The starting design was a helical minibinder of 72 residues that lay with its second and third helices against its target, a DUF1127 domain-containing protein from Rhodobacterales.

Target sequence: MAITRSNSGLDAVFDAGRTFFNQKMDHMRRAQAKRRVYRATYHEFSVLTDRDLKDLGIPRSNIKRLAMEAAYGC

Starting binder sequence: QNEEERQEIEELIEEIKELAPKLSSSLADRLYFRAERAAKRRSPRAALRFLRNILRVLRIILAQQEEQKKQN

A model of the two together, with the target as the first chain:
Amino acid sequence: MAITRSNSGLDAVFDAGRTFFNQKMDHMRRAQAKRRVYRATYHEFSVLTDRDLKDLGIPRSNIKRLAMEAAYGC
Amino acid sequence: QNEEERQEIEELIEEIKELAPKLSSSLADRLYFRAERAAKRRSPRAALRFLRNILRVLRIILAQQEEQKKQN
């Protein structure tokens, strides 16, 4: 966007609003990406058979915790 | 035909052993030490299906870890 020759106060307010909106959008985008990782990880472990999970030492009840750890680090 | 499946199984196991230590997850040790043994308890077709699913999970998690590093 071309900056006009208008006063700098309006340009500064406009730029601040755009920056704040972009920061909020980036935060939401990152949160959505983590949710996608959670769902994808949960799904891929959920389609494993009970035997597969047993052999890996993963109780089916732990799949949620493992997917949370993968997506969010906790 | 069976030799191609066995070779692919070995390649998948090798890839899992390469990728699993890169995980920041409690899964790393389990996948490094257990996936090969679990695959050997199965027919070649079942082993391929199992290992491909494991790699899909590994790649999803590693991609997320790399993305988080760039944003921090």
């Amino acid at each position: 966007m071309a900056i006009t020759r208008s006063n700098s106060g309006l340009d500064a307010v406009f730029d601040a609003g755009r920056t704040f909106f972009n920061q909020k959008m980036d935060h939401m985008r990152r949160a959505q990406a983590k949710r996608r990782v959670y769902r994808a990880t949960y799904h891929e472990f959920s389609v494993l058979t009970d035997r597969d999970l047993k052999d890996l030492g993963i109780p089916r009840s732990n799949i949620k915790r493992l997917a949370m750890e993968a997506a969010y680090g906790c | 035909q069976n030799e191609e499946e066995r070779q692919e199984i070995e390649e998948l196991i090798e890839e899992i052993k390469e990728l699993a230590p890169k995980l920041s997850s409690s899964l790393a040790d389990r996948l490094y030490f257990r996936a090969e043994r679990a695959a050997k308890r199965r027919s070649p077709r079942a082993a391929l299906r199992f290992l491909r699913n494991i790699l899909r999970v590994l790649r999803i998690i590693l991609a997320q870890q790399e993305e988080q590093k760039k944003q921090n």

Every structure here was predicted by computer, and every outcome was calculated from the modelled interface rather than measured.

In the middle of that interface, the binder's L31, R34 and F50 gathered around target L56, while its L27 and V57 met target F45. Binder R41 and R42 formed salt bridges to an acidic patch made of target D52 and D55. Elsewhere, binder S26 hydrogen bonded to target E69, and binder R56 paired with target E44. This design was the first reference, meaning the best design so far, from which each variant was made and against which it was judged.

The first variant, I54Y, greatly reduced predicted binding. In the binder's third helix, I54 had only grazed target L56, and with tyrosine there the binder could not be placed reliably. A light contact need not mean spare room, and the aromatic ring may have been too bulky.

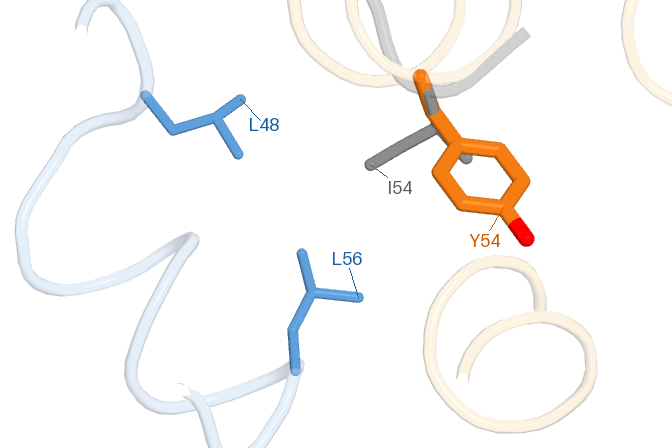
Binder I54Y near target L48 and L56, with the old side chain in gray, the new one in orange and target residues in blue. Dashes in these pictures mark polar contacts in a single prediction; a bond that most other predictions lack is treated as absent in the text.

The pair R34L/F50L made a far poorer predicted binder. R34 in the second helix and F50 in the third had both rested against target L56, with F50 also reaching target D52. No dependable complex emerged. The leucines perhaps lacked the reach to cover this surface, though their separate effects could not be told apart.

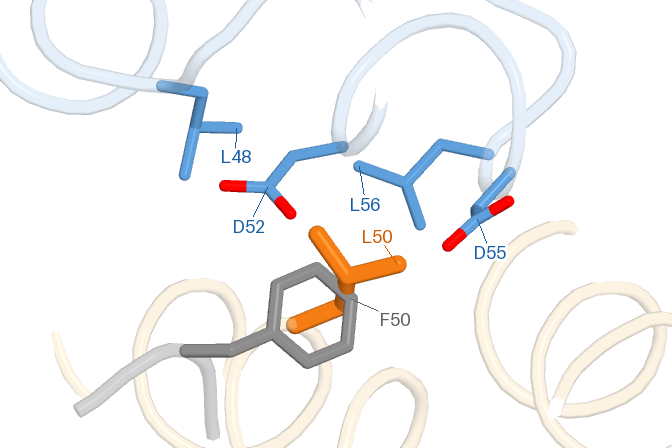
Binder F50L with target L48, D52, D55 and L56.

S26R/R34Y was predicted to impair binding severely. At the start of the second helix, S26 had hydrogen bonded to target E69 through both backbone and side chain, while binder R34 had lain against target L56. Arginine could in principle pair with the glutamate, but the variant had no convincing binding mode, and either replacement could have been responsible.

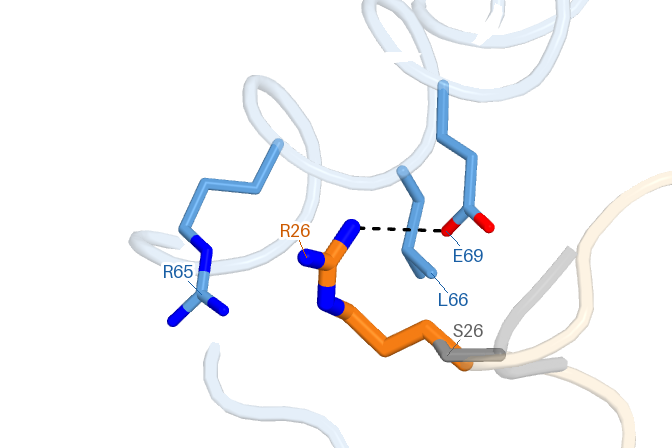
Binder S26R beside target R65, L66 and E69.

With R42H, predicted binding fell sharply. From the loop between the second and third helices, R42 had made salt bridges to target D52 and D55. Histidine, shorter and mostly uncharged at neutral pH, was plausibly a poor partner for those acids, although the binder's position became too uncertain to show what it did.

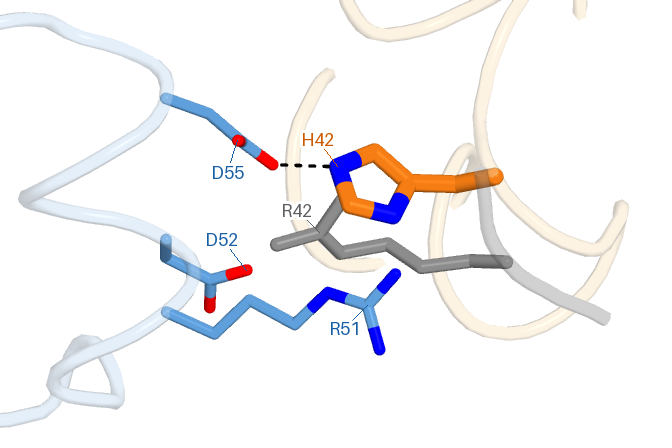
Binder R42H alongside target R51, D52 and D55.

L27V, in the second helix, reduced predicted binding. Leucine had touched target F45, I58 and L66, whereas the shorter valine kept F45 and L66 but missed I58. A distant hydrogen bond from binder Q68 to the backbone of target A71 also disappeared. Valine may have given up reach without offering anything in return, and its branched shape is less suited to helices.

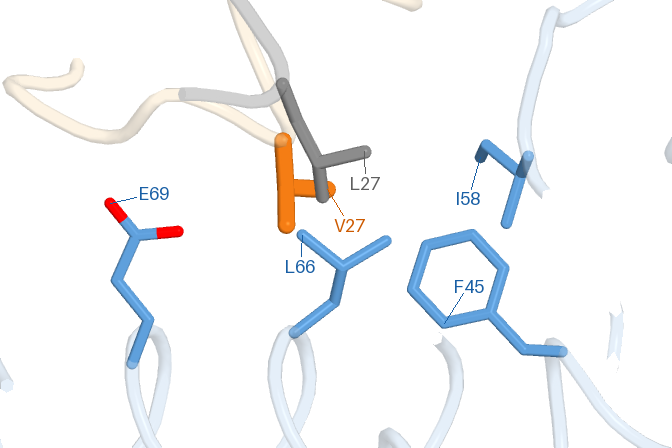
Binder L27V among target F45, I58, L66 and E69.

Reversing a charge with K69E gave a much poorer predicted binder. K69, late in the third helix, had made no consistent contact with the target, yet the glutamate variant could not be positioned with any certainty. The contacts did not explain this result.

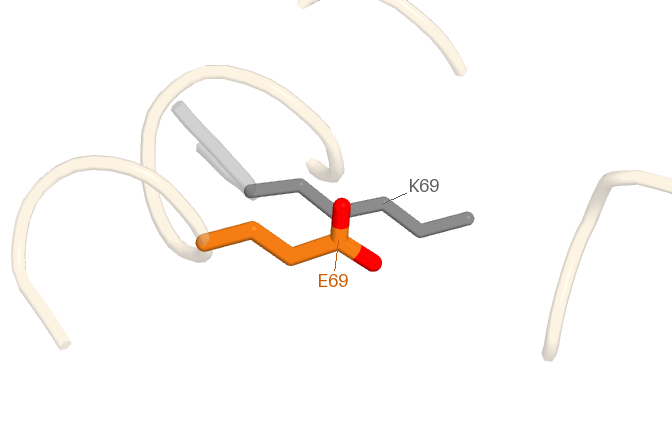
Binder K69E, with no target residue near enough to be drawn.

R41F strongly reduced predicted binding. At the end of the second helix, R41 had formed a salt bridge with target D55. Phenylalanine offers an aspartate neither positive charge nor a conventional hydrogen bond, which may be why no trustworthy arrangement of the chains was found.

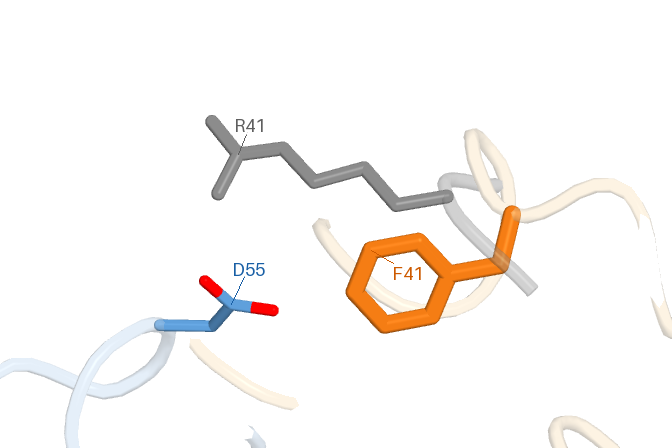
Binder R41F near target D55, with the variant laid onto the earlier design's pose.

The conservative replacement R42K also impaired predicted binding greatly. Lysine preserved the loop's salt bridges to target D52 and D55, but binder S26 lost its hydrogen bonds to target E69, and binder L27 came away from target F45. Keeping the local charge was evidently not enough, and the visible losses lay in another part of the interface.

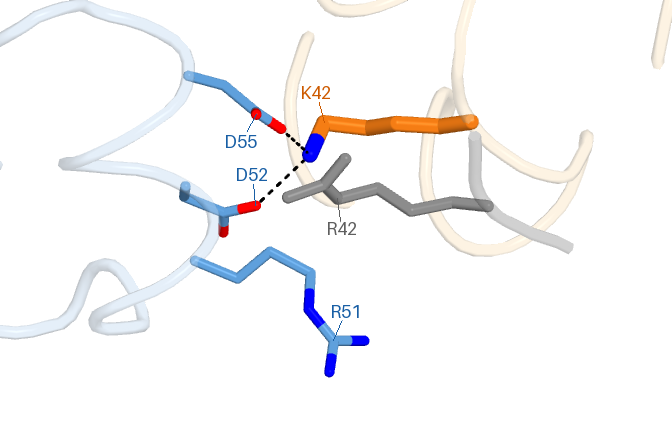
Binder R42K with target R51, D52 and D55.

For R30T/R41M, predicted binding was far below that of the reference. Both positions were in the second helix, where binder R30 had sat near the like charge of target R65 and binder R41 had paired with target D55. The modelled complex became unreliable. Any relief of repulsion may have been outweighed by losing the salt bridge, but neither replacement was tried alone.

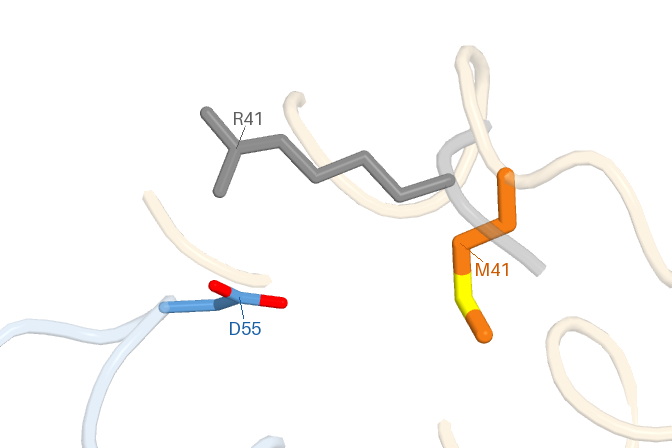
Binder R41M and target D55, with the variant superimposed on the earlier design's pose.

L27E improved predicted binding. Where leucine had contacted target F45, I58 and L66, glutamate kept only L66, and the binder shifted. Binder R34 now reached target G57, binder I54 settled against target L56, and binder V57 met target L48. In exchange, the binder's R56, I60 and I61 lost their packing against target E44, A40 and A70, respectively. A negative charge may have suited the neighborhood of target R65, something valine could not offer, or the gain may have come from the new seating. L27E was carried forward in the new reference.

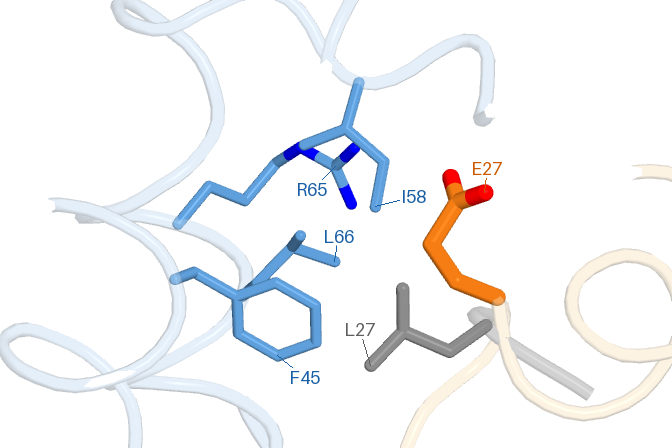
Binder L27E amid target F45, I58, R65 and L66.

On that background, R34I was a far poorer predicted binder. Arginine had stretched from the second helix across target L56 and G57, and isoleucine reached only L56. The binder moved, gaining some packing along its third helix but losing the hold of its S26 on target E69 and of its E27 on target L66. A hydrophobic side chain alone seemed insufficient here.

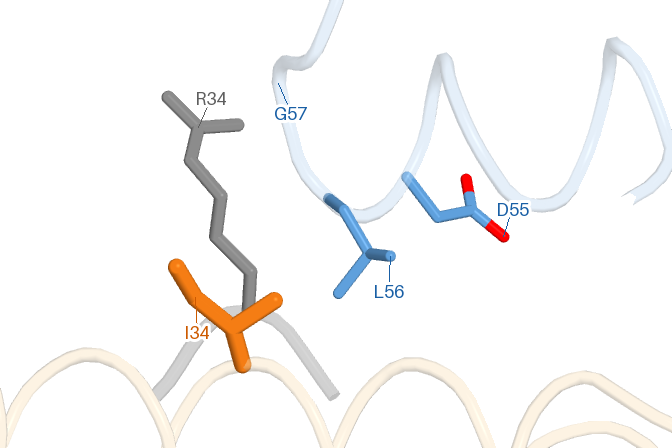
Binder R34I next to target D55, L56 and G57.

Predicted binding dropped steeply with Q64V. In the reference, this third-helix glutamine had lain against target V37 and A40, and with valine the binder found no well-defined placement. Although those partners were nonpolar, valine may have been too short to reach them or may have unsettled the helix.

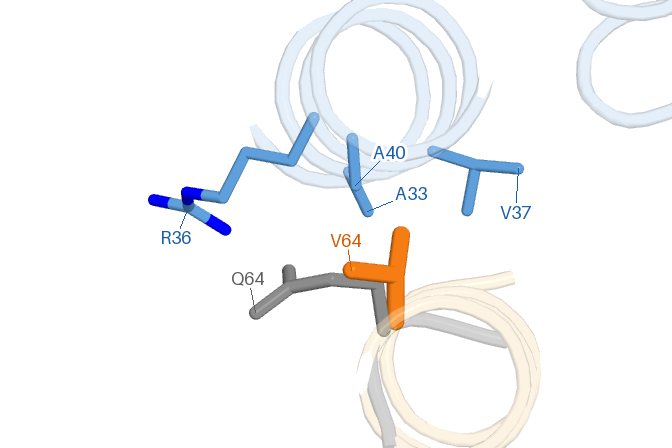
Binder Q64V with target A33, R36, V37 and A40, the variant overlaid on the earlier design's pose.

R42Q was predicted to impair binding heavily. The loop arginine had bridged to target D52 and D55 while leaning on target R51, despite their like charges. Neutral glutamine left the docking unresolved. It was possible that this reference depended on those salt bridges, though lysine had already shown that charge was not the whole story.

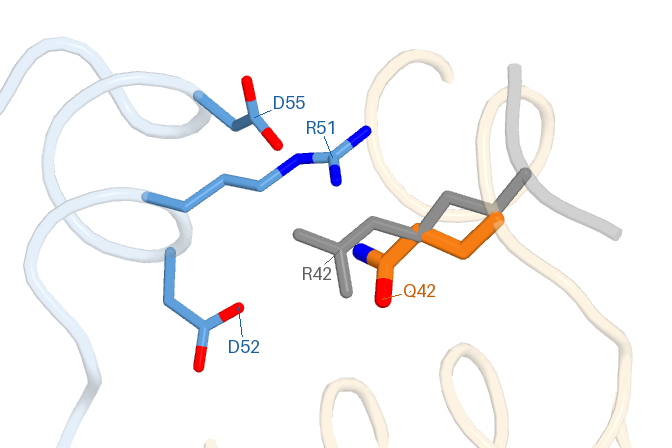
Binder R42Q in the vicinity of target R51, D52 and D55.

R34E caused a large reduction in predicted binding. Like isoleucine, glutamate stayed against target L56 but lost G57, and the backbone hydrogen bond from binder S26 to target E69 again went missing. An acid near target D55 may have been unwelcome, but the shared pattern suggested that arginine's reach helped to seat the second helix.

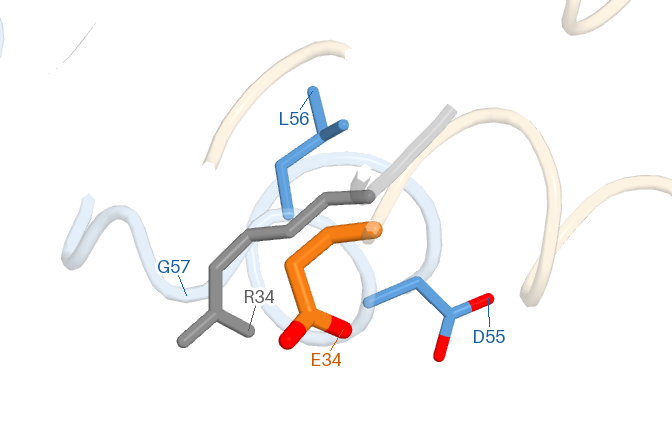
Binder R34E beside target D55, L56 and G57.

A35P yielded a poorer predicted binder. Alanine, within the second helix, had just brushed target L56, and proline made no lasting contact. The binder shifted so that its L31 met target F45, but its R34 left target L56 and G57, and its S26 lost the backbone bond to target E69. Binder E27 and R30 also approached the like charges of target E69 and R65. Proline lacks a backbone amide hydrogen and probably distorted the helix.

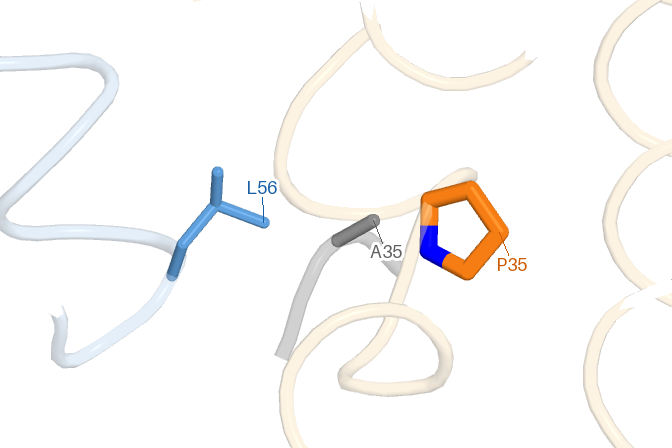
Binder A35P shown with target L56.

With S25M, predicted binding was improved. In the loop before the second helix, serine had only skimmed target L66 and E69, whereas methionine packed against L66. Its long, flexible, nonpolar side chain probably covered hydrophobic surface that serine could not, enough to offset binder Q64 losing touch with target A40. The reference now carried S25M/L27E.

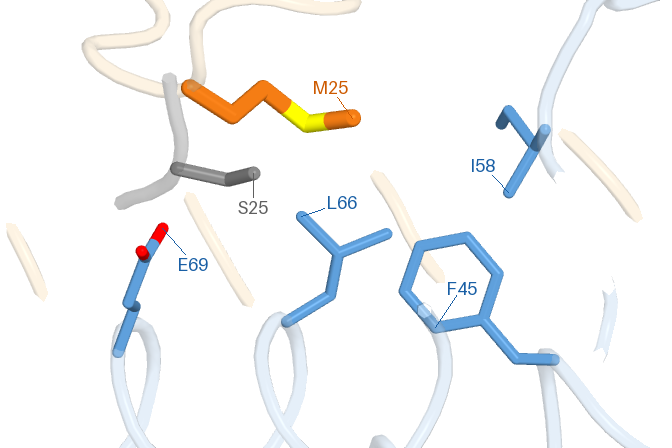
Binder S25M near target F45, I58, L66 and E69.

I61L reduced predicted binding by a wide margin. From the third helix, isoleucine had fitted against target T41 and F45, while leucine managed only a glancing contact with target A70. Since the two side chains are isomers, the loss pointed to shape, with isoleucine's branch near the backbone apparently matching this surface better.

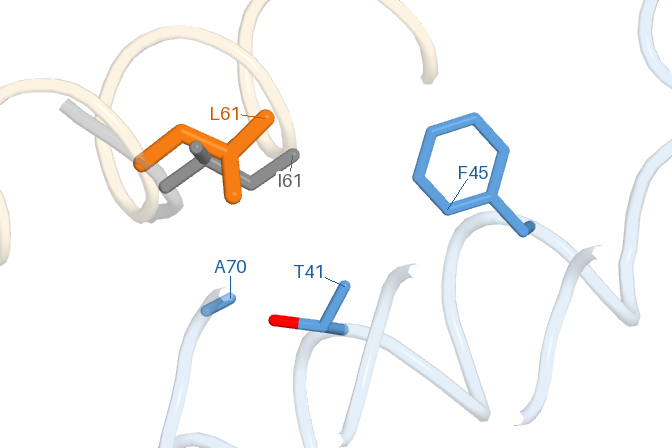
Binder I61L with target T41, F45 and A70.

One helical turn away, V57L left predicted binding essentially unchanged. Leucine met target T41, E44 and F45 just as valine had, while binder I61 traded target F45 for A70. The position seemed able to accommodate a slightly larger side chain without profiting from it, so the reference kept valine.

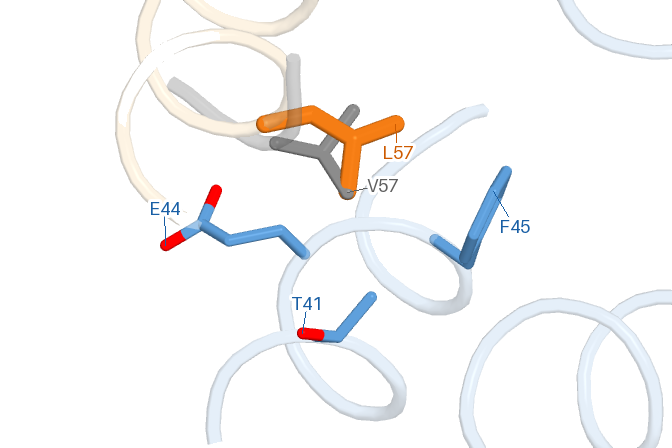
Binder V57L alongside target T41, E44 and F45.

R42Q/Q71N made a better predicted binder. In the loop, glutamine gave up arginine's salt bridges to target D52 and D55 and its contact with the like-charged R51, retaining only a faint touch on D55. At the end of the third helix, Q71 had rested on target R30, whereas N71 hydrogen bonded to target R29 and lay against target R29, R30 and A33. Binder N53 also gained a hydrogen bond to target D52, and the binder's F50 and Q64 picked up target D55 and A40, respectively.

These contacts may have compensated for the lost salt bridges. R42Q alone had greatly impaired predicted binding, but that was before S25M, and Q71N was never tried alone, so neither replacement could take the credit. Both were kept.

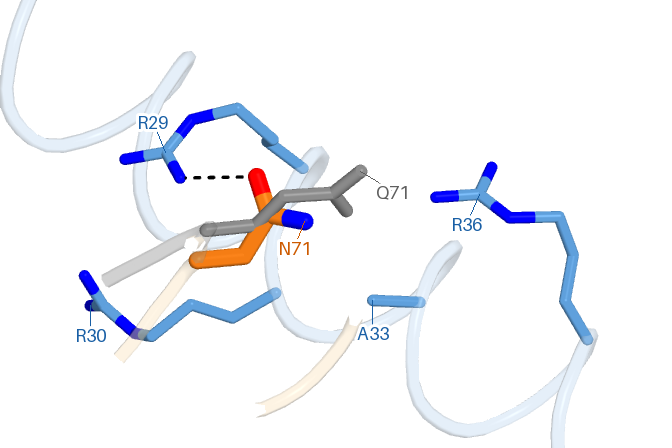
Binder Q71N with target R29, R30, A33 and R36, the old binder laid onto the new pose.

The best design overall was therefore S25M/L27E/R42Q/Q71N, a far better predicted binder than the starting design, with a confidently modelled interface.

Final binder sequence: QNEEERQEIEELIEEIKELAPKLSMSEADRLYFRAERAAKRQSPRAALRFLRNILRVLRIILAQQEEQKKNN

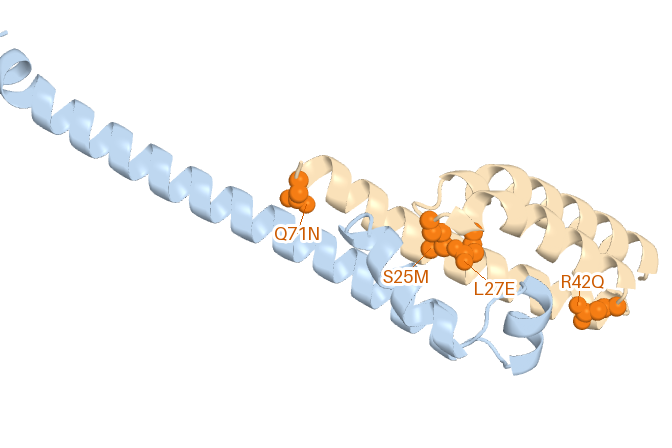
The whole final complex, with the target in pale blue, the binder in pale orange and side chains that differ from the start as orange spheres.

So what did this target want from a binder? At the center, the predictions favored closely fitted cover for target L56 and F45. The binder's L31, F50 and I54 supplied nonpolar side chains around L56, joined by the long R34, which extended to target G57. Against target F45, binder position 57 accepted valine or leucine, while position 61 strongly preferred isoleucine to leucine. A methionine at binder position 25 extended this cover, touching target F45, L66 and E69 in the final model.

Around that center, the predictions favored complementary polar groups. Binder S26 hydrogen bonded to target E69, and binder E27 ended up in a salt bridge with target R65. The binder's R41, R49 and R56 paired with target D55, D52 and E44, respectively, and its amides Q64, Q68 and N71 followed the target helix from A40 back to R29. Glutamine at binder position 42 was favored only in the company of M25 and N71.

The predictions argued against shortening binder R34, removing the charge of R41, putting tyrosine at position 54 or valine at 27 or 64, and placing proline inside the second helix. They also cautioned against assuming that a similar side chain or an apparently idle position was safe, since R42K, I61L and K69E each greatly reduced predicted binding.